Nanobody variants against a DUF1492 domain-containing protein

The target was a DUF1492 domain-containing protein from Lachnoanaerobaculum.

Target sequence: MNSAKAELMEVRRLCLKIYQLTREKEALLGITKKTSSNERVQTSAGNGGIEAVVVERERIQKNIDKTVSLYMNKRQQIIDRIHRTDKEAYIQVLYKRYIEGKKYEEMKREMHYEVSYLKKLHGKALNAYTNVMDKE

Starting nanobody, numbered sequentially along the chain: EVQLVESGGGLVQPGGSLRLSCTASGMDFLIYLIGWYRQAPGNQRELAATILFDGETPYADSVKGRFTISRDKNTVYLQMNSLKPEDTAVYYCHLFLISSSGSSRTYWGQGTQVTVSS

All structures and binding outcomes here were predicted by computation, and none was measured.

1. Predicted binding with Y32→W, in the binder's CDR1, held at about the level of the starting design. The tyrosine had made no consistent contact with the target. The larger tryptophan lay against target C15, I18 and Y71 and formed a hydrogen bond with Y71. These new contacts brought no clear benefit, for reasons the contacts themselves did not reveal. The starting design remained the reference, the best design so far and the basis for the next variant.

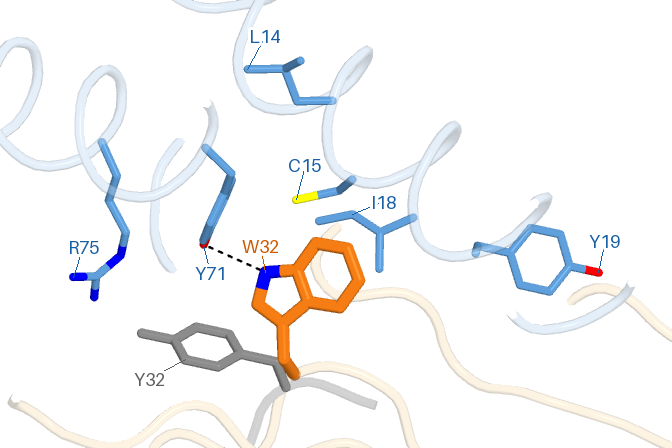
Y32→W near target C15, I18 and Y71, with the old side chain in gray, the new one in orange and target residues in blue. Here and below, any dashes link polar atoms that lie close in one sampled model; some don't hold up in repeat predictions, and the text doesn't count them.

2. The predicted effect of S104→M, in CDR3, was a large reduction in target engagement. The small serine had rested against V68 on a target helix, whereas the methionine variant could not be placed reliably on the target. A long side chain may not have fitted so close to the helix, although without a dependable structure this was only an inference. The serine was retained.

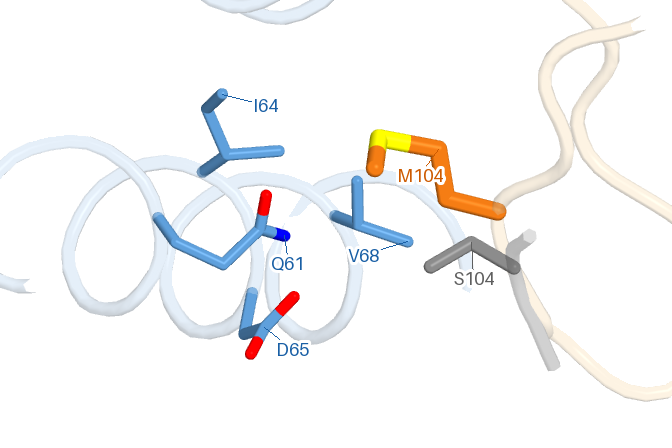
S104→M beside target Q61, I64, D65 and V68.

3. Relative to the reference, F96→Y in CDR3 greatly weakened the predicted association. The phenylalanine had sat against a hydrophobic patch formed by target I18, I64 and V68, and with tyrosine no trustworthy binding position emerged. Tyrosine adds only a hydroxyl, but that group needs room and a hydrogen-bonding partner, and these aliphatic side chains probably denied it one or both. F96 stayed.

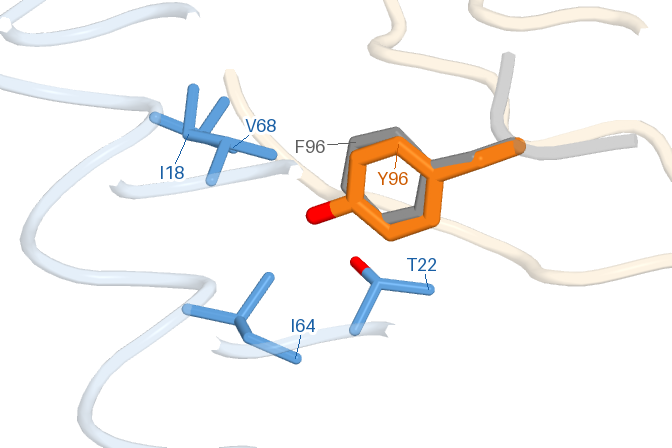
F96→Y with target I18, T22, I64 and V68.

4. With L52→A, in CDR2, the binder was predicted to be looser than the reference. The leucine had lain against the ring of target Y19, and the alanine variant had no well-defined placement. Cutting leucine back to a methyl group presumably removed useful nonpolar cover from that ring. The replacement was dropped.

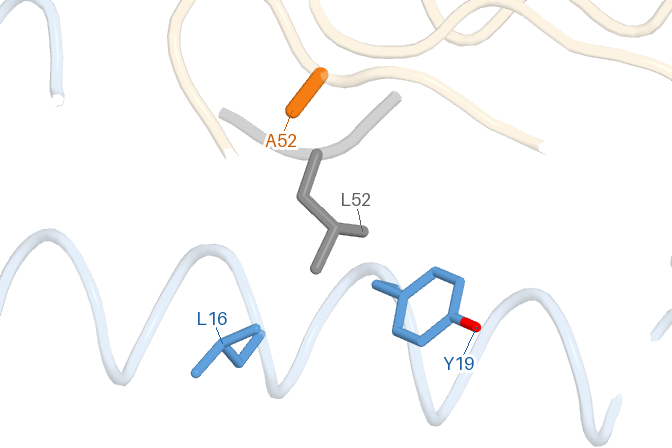
L52→A near target L16 and Y19, with the variant laid onto the reference's pose.

5. The model estimated that P58→Y, also in CDR2, sharply diminished binding. The proline had been another contact for target Y19, and the tyrosine variant gave no reliable complex. The replacement changed backbone freedom, side-chain size and polarity together, so this result alone could not say which mattered. The reference was unchanged.

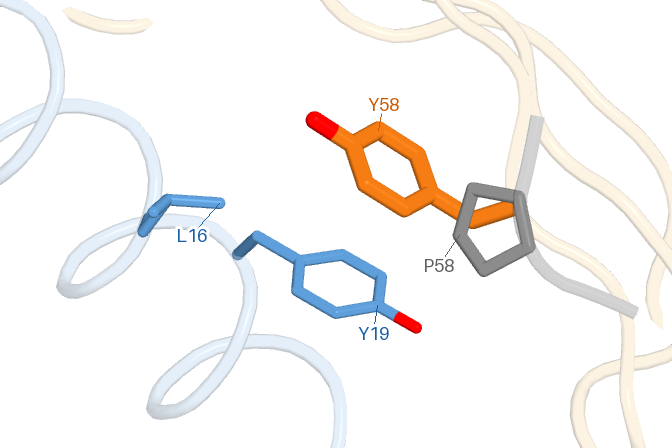
P58→Y near target L16 and Y19, with the variant superimposed on the reference's pose.

6. Predicted binding with I98→L, in CDR3, worsened. The isoleucine had nestled against target V68, Y71 and M72, while the leucine variant's position on the target was uncertain. The two residues are equally large and similarly hydrophobic, but isoleucine branches closer to the backbone. Shape therefore seemed to matter, either for fitting the helix or for holding the loop's conformation. I98 was kept.

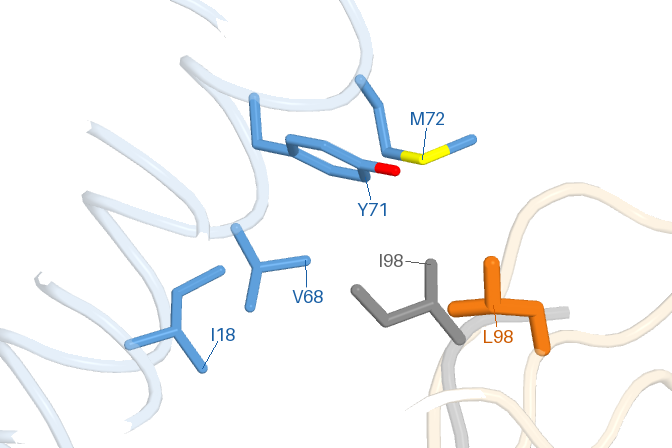
I98→L with target I18, V68, Y71 and M72, shown by laying the variant onto the reference's pose.

7. The effect of F96→Q on predicted engagement was a steep fall. Glutamine put a flexible, polar amide in place of the CDR3 ring that had covered target I18, I64 and V68, and no dependable arrangement of the complex was found. Together with the tyrosine result, this suggested that the patch favored a wholly nonpolar partner. The phenylalanine again stayed.

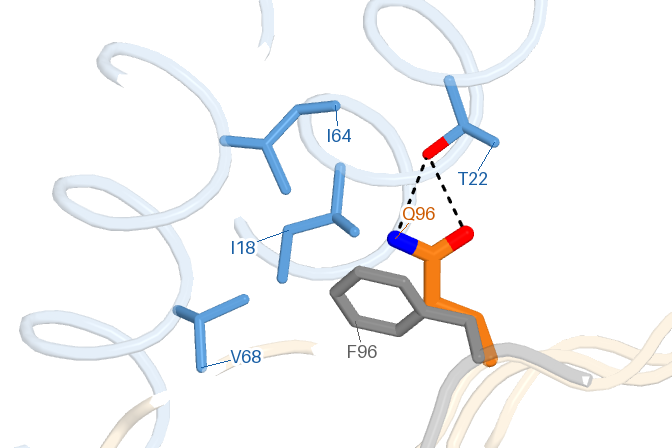
F96→Q with target I18, T22, I64 and V68.

8. Compared with the reference, F53→L in CDR2 weakened the modelled association severely. The phenylalanine had leaned on target C15, and the leucine variant could not be positioned with confidence. Leucine is also hydrophobic, so the ring's reach or flat face may have been what counted, though the modest contact with C15 hardly explained so large a loss. The variant was set aside.

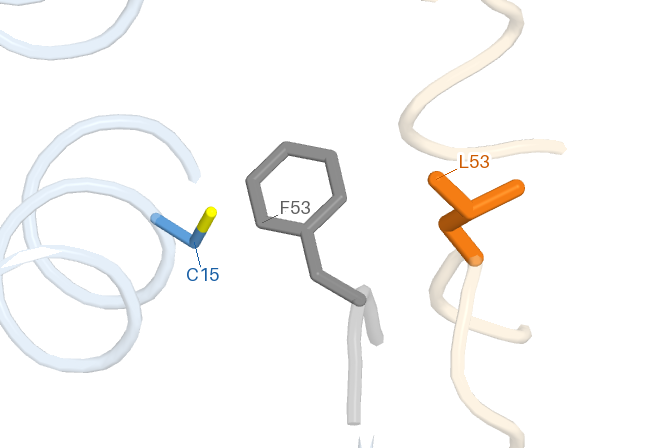
L53 and the original F53 beside target C15, with the F53→L variant laid onto the reference's pose.

9. With L33→F, in CDR1, the binder was predicted to be tighter than the reference. The leucine had touched target Y19, and the phenylalanine kept that contact while also reaching I18. The broader ring probably buried more of the nonpolar surface on this helix, next to the patch already covered by binder F96. This variant became the reference.

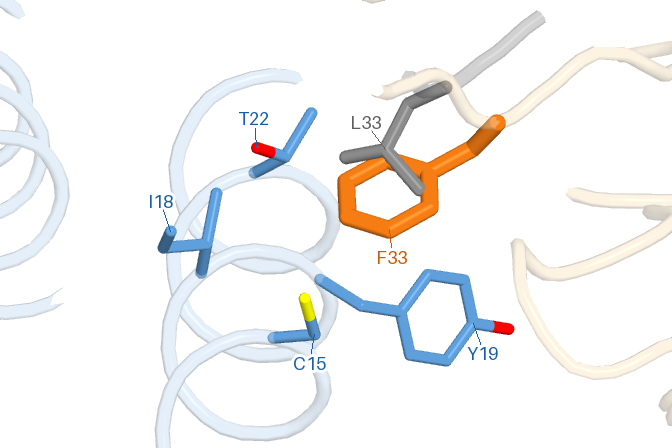
L33→F with target C15, I18, Y19 and T22.

10. The model estimated that S104→T left binding essentially unchanged. In the current reference, this CDR3 serine only grazed target Q61, I64, D65 and V68, while threonine settled more firmly against V68. Given the earlier methionine result, the position appeared to accept an extra methyl group but not a long side chain. With no clear gain, serine was retained.

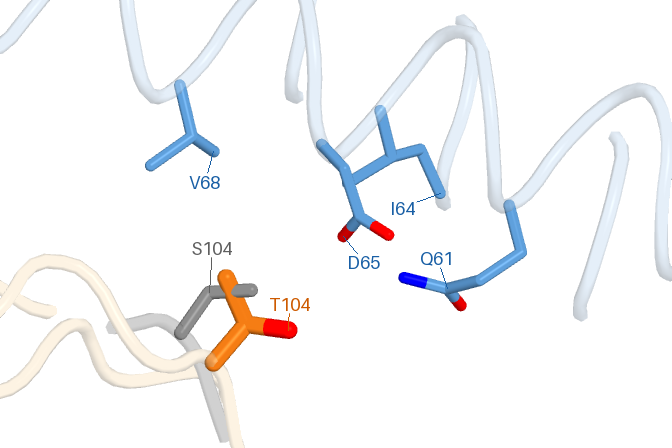
S104→T beside target Q61, I64, D65 and V68.

11. Predicted binding with G102→K, in CDR3, held steady. The glycine had just brushed target V68 and M72. The lysine lay along M72 and hydrogen-bonded to target N73, and binder F33 picked up a contact with target C15. The cost of immobilizing a flexible lysine and partly removing it from water may have offset these additions. It was not carried forward.

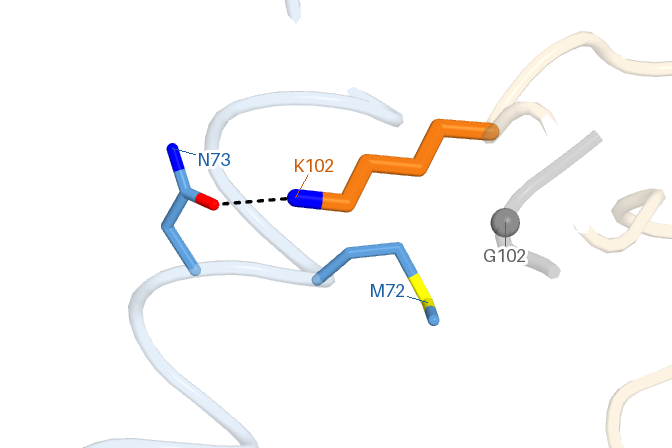
G102→K near target M72 and N73.

12. The predicted effect of Y32→L was improved engagement. Where the CDR1 tyrosine had lacked a stable contact, leucine fitted against target C15, I18 and Y71. Elsewhere, binder L30 gained contacts with target Y71 and R75, and binder S104 with target V68. Tryptophan had reached the same patch without benefit, though before F33 was present. The compact leucine may have let the surrounding loop settle closer than either aromatic residue allowed. The new reference carried Y32→L/L33→F.

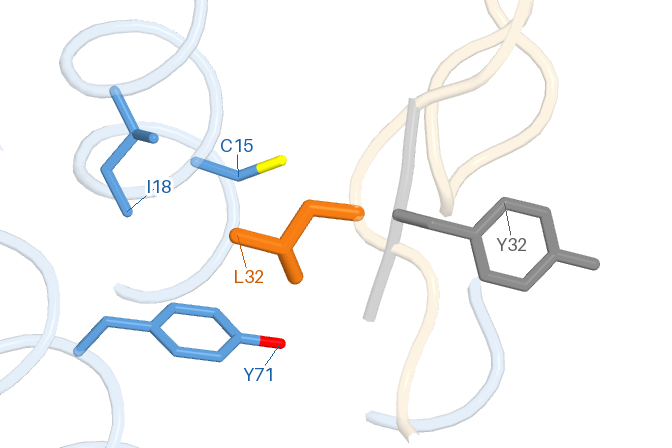
Y32→L with target C15, I18 and Y71.

13. Relative to that reference, P58→F strengthened the predicted association. The CDR2 proline had touched target Y19, and phenylalanine covered both Y19 and L16. Binder T50 gained a hydrogen bond to Y19, and binder L52 reached L16. The salt bridge from binder E56 to target K103 disappeared, but so did a potentially repulsive approach of binder R45 to target K33.

Tyrosine had fared very poorly at this position, so the nonpolar surface may have welcomed a ring but not its hydroxyl. That comparison was imperfect, because the tyrosine variant had lacked both CDR1 replacements. F58 joined the reference.

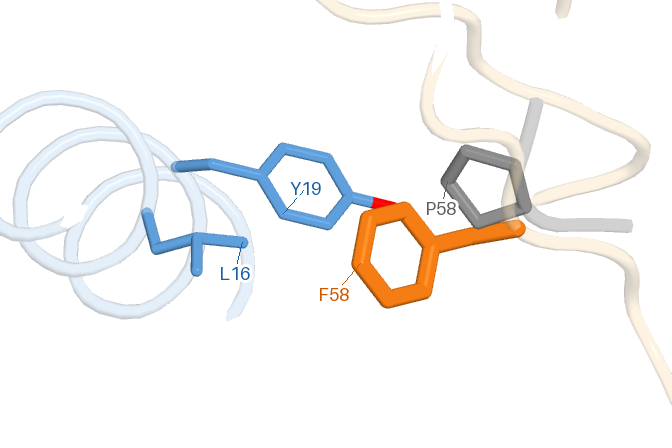
P58→F with target L16 and Y19.

14. With L32→Y, which restored the original CDR1 residue, the binder was predicted to be far looser than the reference. Leucine had contacted target I18 and Y71, whereas tyrosine again found no lasting partner. Binder I31 moved against target C15 and Y71, but in CDR2, F53 lost its contacts with target R12 and G101, and D54 no longer lay against R12. The residue at position 32 thus seemed to influence how both loops were seated. L32 was kept.

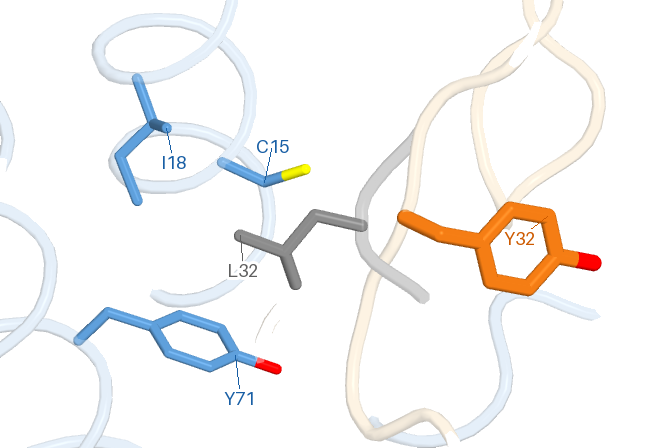
L32→Y with target C15, I18 and Y71.

15. The model estimated that D54→N, in CDR2, made little difference to binding. The aspartate had lain against target R12 and formed a salt bridge with it. The neutral asparagine touched target G101 instead, while binder E56 came into contact with R12. Either the salt bridge contributed little, as is common for charges exposed to water, or the rearrangement compensated for it. D54 remained.

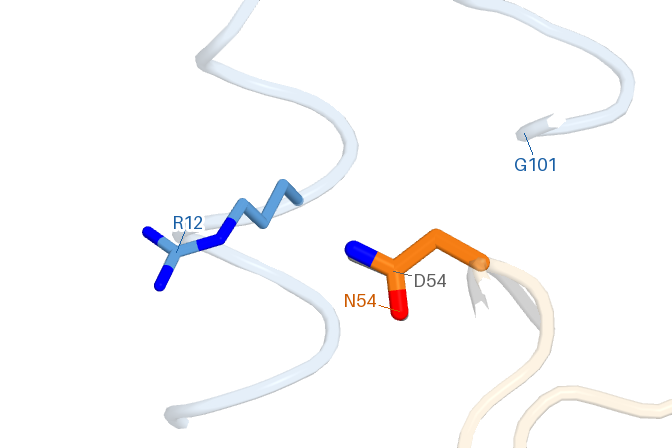
D54→N near target R12 and G101.

The best design overall was the one from variant 13, carrying Y32→L/L33→F/P58→F. It was predicted to bind far better than the starting nanobody, and its interface was modelled with confidence.

Final nanobody sequence: EVQLVESGGGLVQPGGSLRLSCTASGMDFLILFIGWYRQAPGNQRELAATILFDGETFYADSVKGRFTISRDKNTVYLQMNSLKPEDTAVYYCHLFLISSSGSSRTYWGQGTQVTVSS

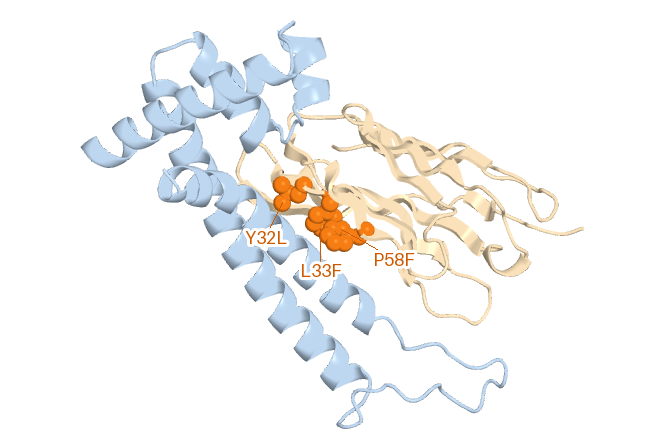
The whole final complex, with the target in pale blue, the binder in pale orange and the side chains that differ from the start as orange spheres.

On this target, the predictions favored closely fitted, nonpolar side chains over the helical surface formed by C15, L16, I18, Y19, I64, V68, Y71 and M72. Around target Y19, they favored phenylalanine at binder positions 33 and 58 and leucine at 52, with binder T50 supplying a hydrogen bond. Leucine was preferred at binder position 32, against target I18 and Y71, and phenylalanine at 53, beside target R12 and C15. In CDR3, the preferred residues were F96 against target I18, I64 and V68, the β-branched I98 against target V68, Y71 and M72, and a small serine or threonine at 104. Framework residues Y37 and W108 also touched target E26, but their importance was not tested.

The predictions disfavored tyrosine at binder positions 32, 58 and 96, glutamine at 96, smaller side chains at 52 and 53, leucine at 98 and a long methionine at 104. Hydrogen bonds added through W32 or K102 brought no clear predicted gain, and the charge at position 54 appeared dispensable. Each predicted improvement came from a side chain without polar groups that covered more of the target's hydrophobic surface.